Q: A tyrosine on one strand of RimM, a ribosome maturation factor from Sphingobacteriaceae, meets both helices of a 72-residue minibinder. Here are the sequences.

Target: MKSEEFVEIGYITKTHGLKGDVQVAFSYHEPEKLKMNAVFLEIGGKMVPYFVSSFKLSQQTTGYFLFEDIDHIDKAKALVKKRIFLQQKTMPKKKKEEFTFKDLQGFVVVDLQHGELGQIESVREYPQQFLATVNYQEKEVLFPLSEDFIEDIDIANRILKIELPEGLLDVYLS

Starting binder: DESEEERREEKKRKIRRMARFMPILIILAQIRREIMEEGGDDEDDRIMRKIDKIMKKLMEKLEKWMEELEKQ

The two are predicted to dock like this:
């Protein structure tokens, strides 16, 4: 039996409230597209199914789950730190070769003037814009993903080459 | 007067420097407007507040550059 039948989507970080809800940190990049009627937790080396009574996504990185039969905090505490999975067959199928600026999450940004700025930690999508976030010299730097500043996208090496306007980074570093 | 020509070229260079900020300011303002109009979650609210701070600092830098231009 192949072990790749399941895909890890995150892990349970803590209890939430007194009724059995748990907070999940997602490792999957598009949790809003997941079908979460049931999930699997790895417990004792086995994949154990849990049926979802309710689910709420907060941001693209955090979810709050209430599972059937987990109806108070004591039961929820037993699930903390467990890894959470979906079956591969329930995962959304990726459309062939459609690249968008949201796919730049995780790319290393290299600016012509400042060199390597770091990996893109998040890309937020707005109706007409994409906003990237990098952590550079311990500061949160926000910059729009625009063809005006993009010099090259190296998909194979996951590198984004840019030229930011003079003085922009100084505003974040001061 | 050759000194006046040097001042003109320096002015043009400084104006180009300031103009390179405009796409950033426009896009940040558009994102801020989109959050205001459509609403957002707590992270969007945090981003809007950060955009306000950054735009203020960029405008202050632009103001300084304009003052430098006027001294020329």
């Amino acid at each position: 039996m192949k072990s790749e039948e399941f895909v890890e989507i995150g892990y349970i970080t803590k209890t939430h409230g007194l009724k059995g809800d748990v907070q999940v940190a997602f490792s999957y990049h598009e949790p809003e597209k997941l079908k979460m009627n049931a999930v699997f937790l790895e417990i004792g080396g086995k994949m154990v199914p849990y049926f979802v009574s309710s689910f709420k996504l907060s941001q693209q990185t955090t979810g709050y789950f209430l599972f059937e039969d987990i109806d108070h905090i004591d039961k929820a505490k037993a699930l903390v730190k467990k890894r959470i999975f979906l079956q591969q067959k329930t995962m959304p199928k990726k459309k062939k070769e459609e690249f968008t600026f949201k796919d730049l999450q995780g790319f290393v940004v290299v600016d012509l003037q400042h060199g390597e700025l770091g990996q893109i930690e998040s890309v937020r999508e707005y109706p007409q814009q994409f906003l990237a976030t990098v952590n550079y010299q311990e500061k949160e730097v926000l910059f729009p993903l625009s063809e005006d500043f993009i010099e090259d996208i190296d998909i194979a090496n996951r590198i984004l080459k840019i030229e930011l306007p003079e003085g922009l980074l100084d505003v974040y570093l001061s | 007067d050759e000194s006046e020509e040097e001042r003109r070229e320096e002015k043009k260079r400084k104006i180009r420097r300031m103009a390179r900020f405009m796409p950033i300011l426009i896009i940040l303002a558009q994102i801020r407007r989109e959050i205001m109009e459509e609403g957002g979650d707590d992270e969007d609210d945090r981003i809007m507040r950060k955009i306000d701070k950054i735009m203020k600092k960029l405008m202050e830098k632009l103001e300084k550059w304009m003052e430098e231009l006027e001294k020329q």

How should I read the comparisons?

A: All structures and binding effects here are inferred by computation rather than observed. That tyrosine is target Y126. Each round makes substitutions in the binder and compares the result with the current lead, initially the starting design.

Q: Take R17K+I35K+K50H. In helix 1, R17 touches target E166 and I35 touches Y126; in helix 2, K50 salt-bridges target E140. Stronger, weaker or unchanged?

A: Weaker, by prediction. K17 keeps its contact, but K35 leaves Y126, and H50 retains packing without the salt bridge or backbone hydrogen bond to E140. Either loss could matter.

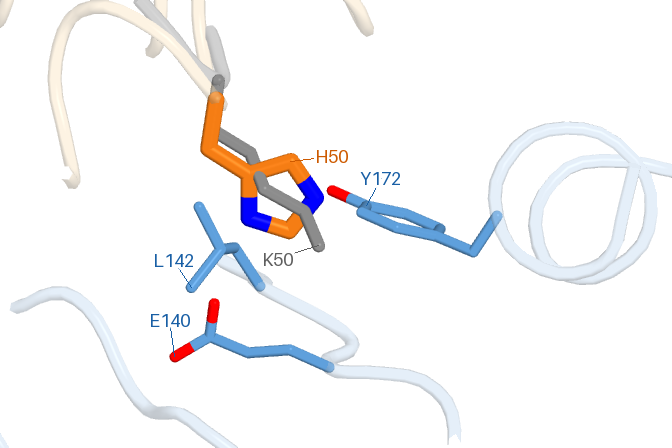
K50H beside target E140, L142 and Y172, with the old side chain gray, the new orange and target residues blue. These views use one predicted model apiece and draw its polar contacts as dashes; only those that persist from model to model count as bonds in the text.

Q: E34 rests on target P127, E37 has no steady partner, and loop residue D41 pairs with target R124. Could E34Y+E37K+D41S tighten the hold?

A: Yes, the modelled hold is tighter, making this the current lead. Y34 reaches both Y126 and P127, S41 meets target Y11 and R83, and K37 stays free. Aromatic packing may help, though no substitution is isolated.

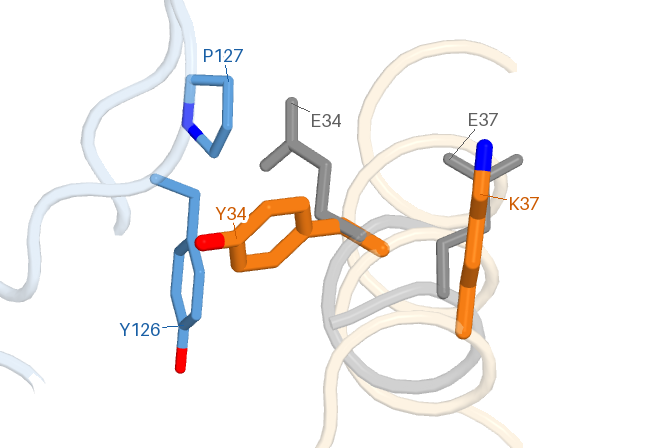
E34Y+E37K near target Y126 and P127, with the old binder laid onto the new pose.

Q: How does I35V+S41M+L58A compare? I35 contacts target Y126, S41 contacts Y11 and R83, and helix 2's L58 contacts L168 and V171.

A: It probably underperforms the current lead. V35 still reaches Y126, but M41 loses its partners and A58 only grazes V171. Alanine may be too short for that hydrophobic patch.

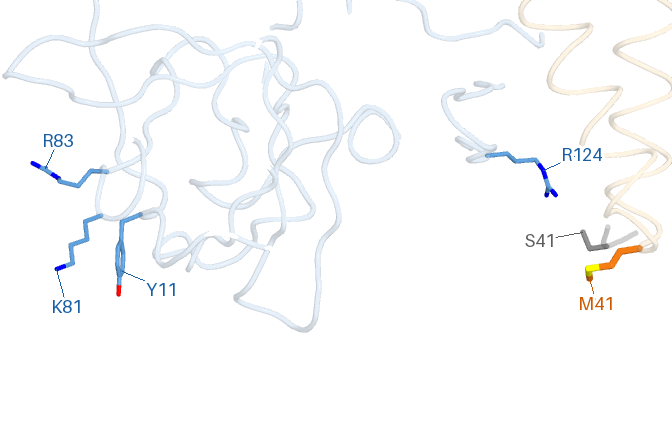
S41M with target Y11, K81, R83 and R124.

Q: R33, in helix 1, has no lasting target contact. Does R33E weaken or strengthen the association?

A: Neither, in the prediction. E33 also lacks a partner, which probably explains why reversing the charge matters little.

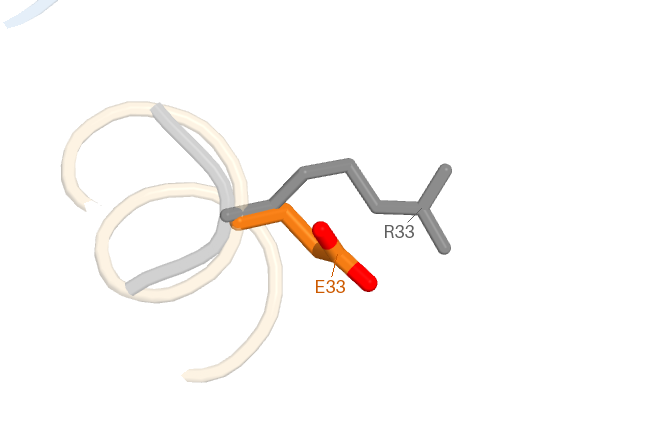
R33E, with no target residue close enough to draw.

Q: Helix 1's L28 just brushes target L131. Is the L28F variant stronger, weaker or unchanged?

A: A stronger predicted binder, and now the current lead. F28 packs against target L131 and P144, while binder F21 gains L168 and P23 gains D148. The larger ring plausibly fills space that leucine leaves empty.

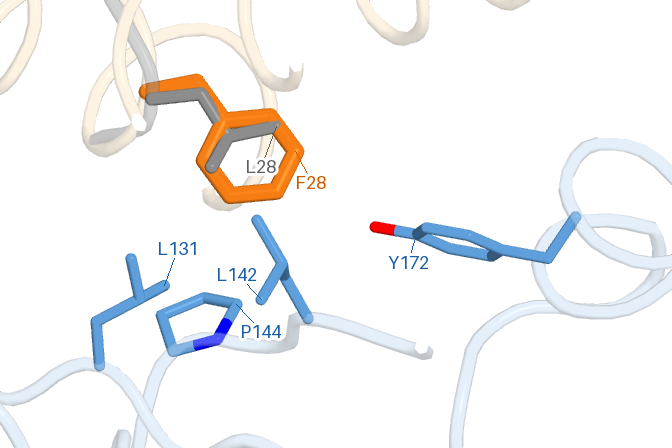
L28F among target L131, L142, P144 and Y172.

Q: Could R20A+F21Y+D45Q+R46A grip more tightly? R20 hydrogen-bonds to the target backbone at D148 and E163, F21 covers P165 through L168, and D45 and R46 salt-bridge K81 and E140 respectively.

A: No, a looser grip is expected. Y21 adds backbone hydrogen bonds to target E166 and L168, but A20 keeps only P165 packing and both salt bridges vanish. Those polar losses may outweigh the gain.

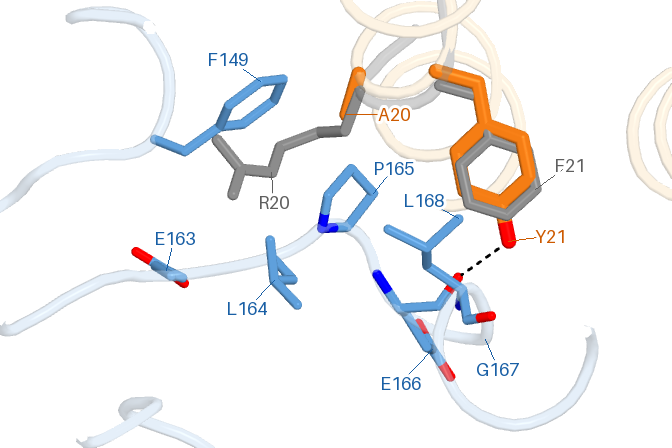
F21Y+R20A near target F149 and E163 through L168.

Q: Helix 2's K61 skims target G167 and V171. How does K61L fare?

A: It probably matches the current lead, which stays. L61 skims the same pair, apparently too distant for its hydrophobicity to help.

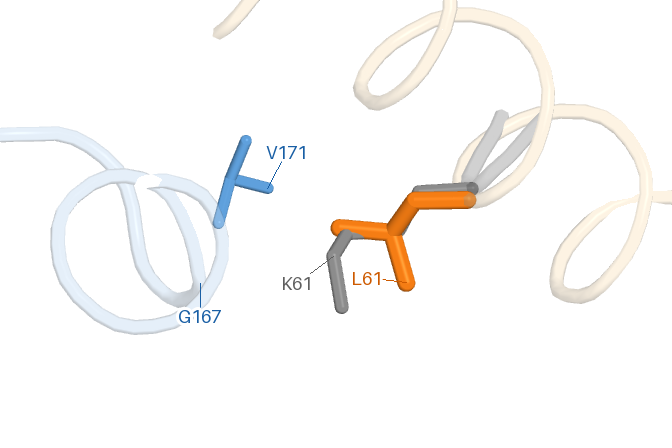
K61L beside target G167 and V171.

Q: R20 has its backbone hydrogen bonds, P23 touches target D148 and F149, and I24 touches P144, F149, P165 and L168. Does R20G+P23I+I24V weaken or strengthen binding?

A: Neither, as modelled, so it is not kept. G20 loses those bonds, I23 keeps proline's partners, and V24 retains only P144 and F149. New contacts, including binder R13's salt bridge to target E166, may compensate.

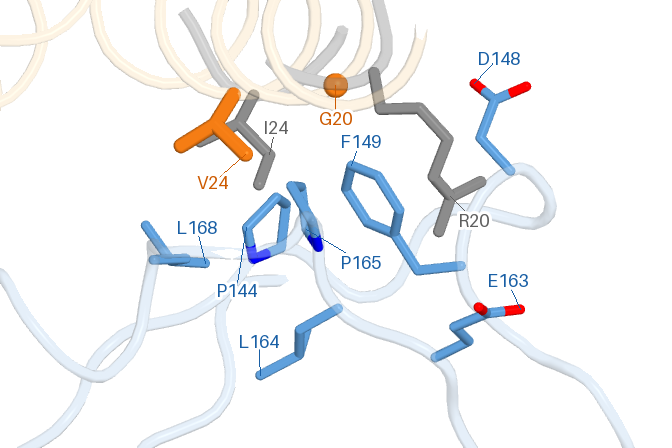
I24V+R20G near target P144, F149, P165 and L168.

Q: Next is R20I+I27V+I35M+D44Y. Besides R20's bonds, this involves I27 on target Q129 and P144, I35 on Y126, and D44 bonding to R124 and Y126. Stronger, weaker or unchanged?

A: Much weaker, by prediction. No reliable bound arrangement emerges, so contacts cannot explain the result.

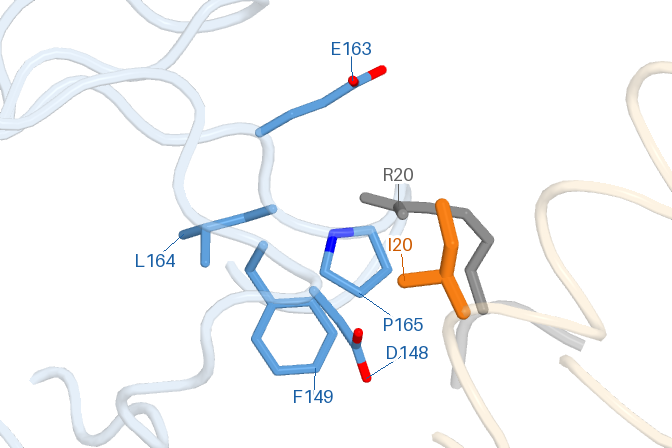
R20I with target D148, F149 and E163 through P165.

Q: Could R20E+I31K+Y34W+W65F tighten the hold? R20 bonds to the target backbone, I31 contacts Y126, Q129 and L131, Y34 contacts Y126 and P127, and W65 grazes E166.

A: No, the computed hold is far looser. E20 loses the bonds, W34 loses Y126, and F65 has no steady partner. K31 keeps its neighbours and hydrogen-bonds to target Q129. An acid near acidic target residues, or a charge against L131, could be costly.

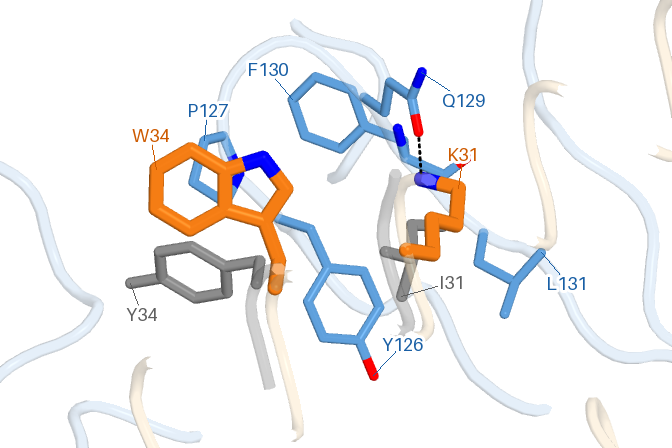
I31K+Y34W near target Y126, P127, Q129 and L131.

Q: Evaluate F21N+P23I+I24L+I54V. F21, P23 and I24 cover the target's surface around F149 and P165, while helix 2's I54 touches V171 and Y172.

A: It probably outperforms the current lead, and replaces it. I23, L24 and V54 keep their predecessors' partners, though F28 loses target L131. N21 trades packing for a hydrogen bond to the E166 backbone, and binder R16 and R17 gain salt bridges to E163 and E166. A better polar fit to this acidic loop may be responsible.

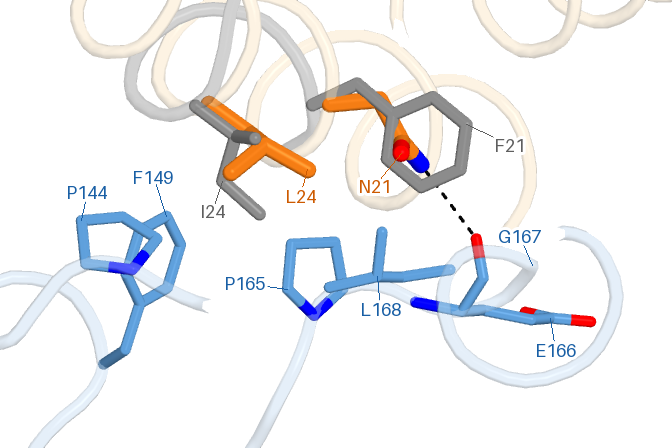
I24L+F21N near target P144, F149 and P165 through L168.

Q: In helix 2, E43 touches target R83 and R124 near the like-charged E140, R46 pairs with E140, and D52 and E60 are free. Does E43V+R46H+D52R+E60A weaken or strengthen the association?

A: Neither is predicted, and the current lead stays. V43 keeps the packing without the charge, H46 hydrogen-bonds to E140, and R52 and A60 remain free. Relieved repulsion may offset the lost salt bridge.

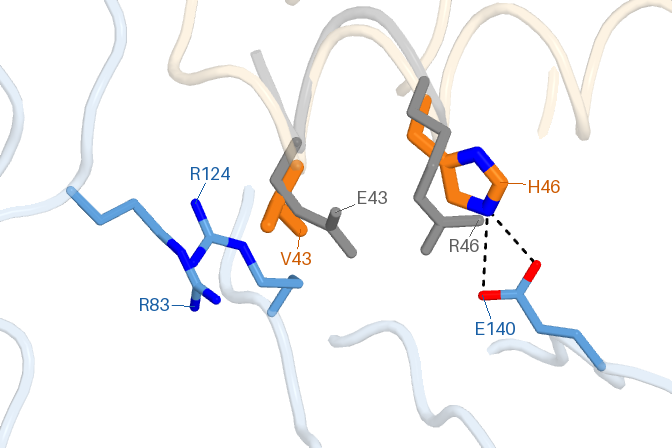
E43V+R46H with target R83, R124 and E140.

Q: R46 and K50 both salt-bridge target E140, K57 touches V171, and W65 brushes E166. Is R46L+K50P+K57R+W65F stronger, weaker or unchanged?

A: A much weaker predicted binder. R57 keeps V171, but L46 and F65 lack steady partners and P50 touches only target L142. Both bridges disappear, and proline may also distort helix 2.

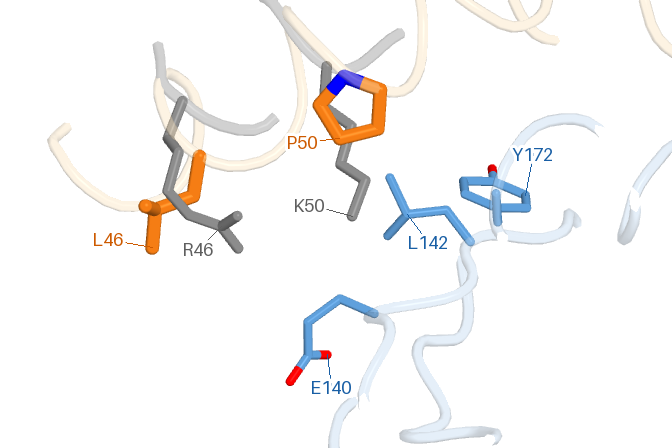
K50P+R46L beside target E140, L142 and Y172.

Q: Could R20K+S41D+D44T hold more tightly? R20 bonds to the backbone of target D148 and E163, S41 touches Y11 and R83, and D44 bonds to R124 and Y126.

A: No, the expected hold is looser. K20 swaps its backbone bonds for an E163 salt bridge, D41 loses contact, and T44 hardly reaches the target. Binder G40 and D42 also lose hydrogen bonds to target K81, suggesting a less secure turn between the helices.

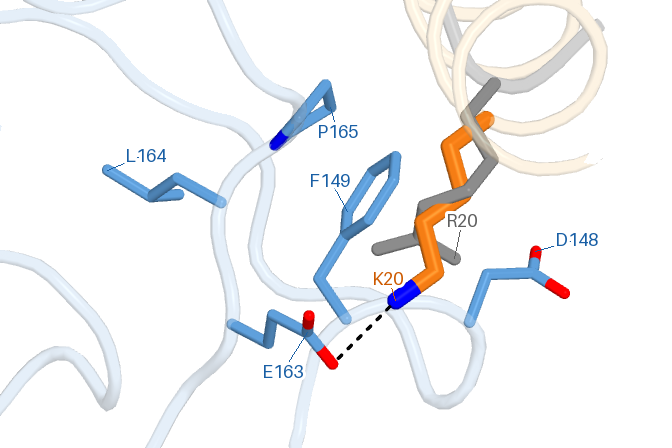
R20K near target D148, F149, E163 and P165.

Q: How does I27T+D42N+D45W+I47T compare? I27 contacts target Q129 and P144, D42 and D45 salt-bridge K82 and K81 respectively, and I47 rests on R124.

A: It probably underperforms the current lead. T27 keeps only P144, N42 and W45 lose contact, and T47 merely grazes its neighbours. Lost charge pairing and thinner packing may both contribute.

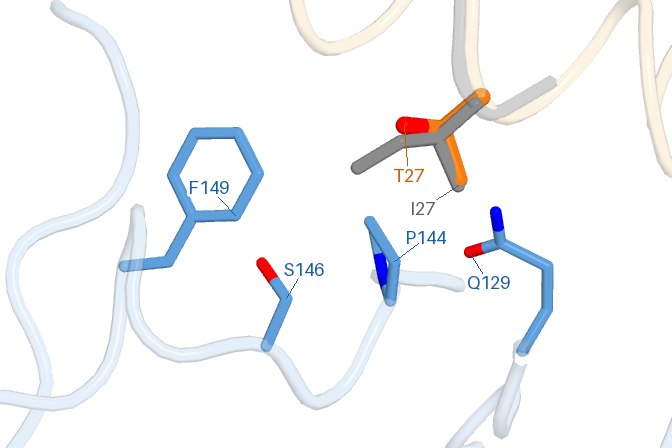
I27T among target Q129, P144, S146 and F149.

Q: Which design comes out best?

A: The one combining E34Y+E37K+D41S, L28F and F21N+P23I+I24L+I54V. It is predicted to bind far better than the start, with a confidently modelled interface.

Final binder: DESEEERREEKKRKIRRMARNMILLIIFAQIRRYIMKEGGSDEDDRIMRKIDKVMKKLMEKLEKWMEELEKQ

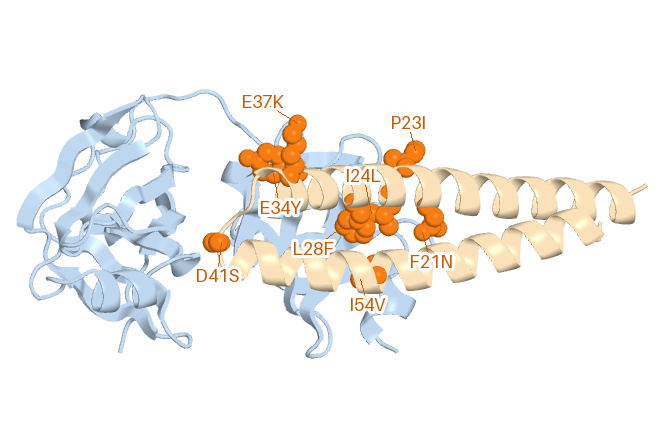
The final complex, target pale blue and binder pale orange, with side chains that differ from the start as orange spheres.

Q: What does this target want from a binder?

A: The predictions favor hydrophobic side chains at binder positions 23, 24, 27 and 28 over target F149 and P144, at 31, 34 and 35 around Y126, and at 54 and 58 against the target's terminal helix. Phenylalanine at 28 is the only gain isolated to one substitution.

Around that core, they favor complementary charges: binder R16 and R17 facing target E163 and E166, K50 facing E140, and aspartates at 42, 44 and 45 facing K82, R124 and K81. Small polar residues appear to suit 21 and 41. Binder R20 makes backbone bonds but can be replaced in some combinations, while 33 and 61 tolerate the changes tried.

On evidence from combined substitutions, the predictions discourage lysine at 31 or 35, alanine at 58, proline at 50, and removing the acids that begin helix 2 opposite target K81, K82 and R124, with E43 the tolerated exception.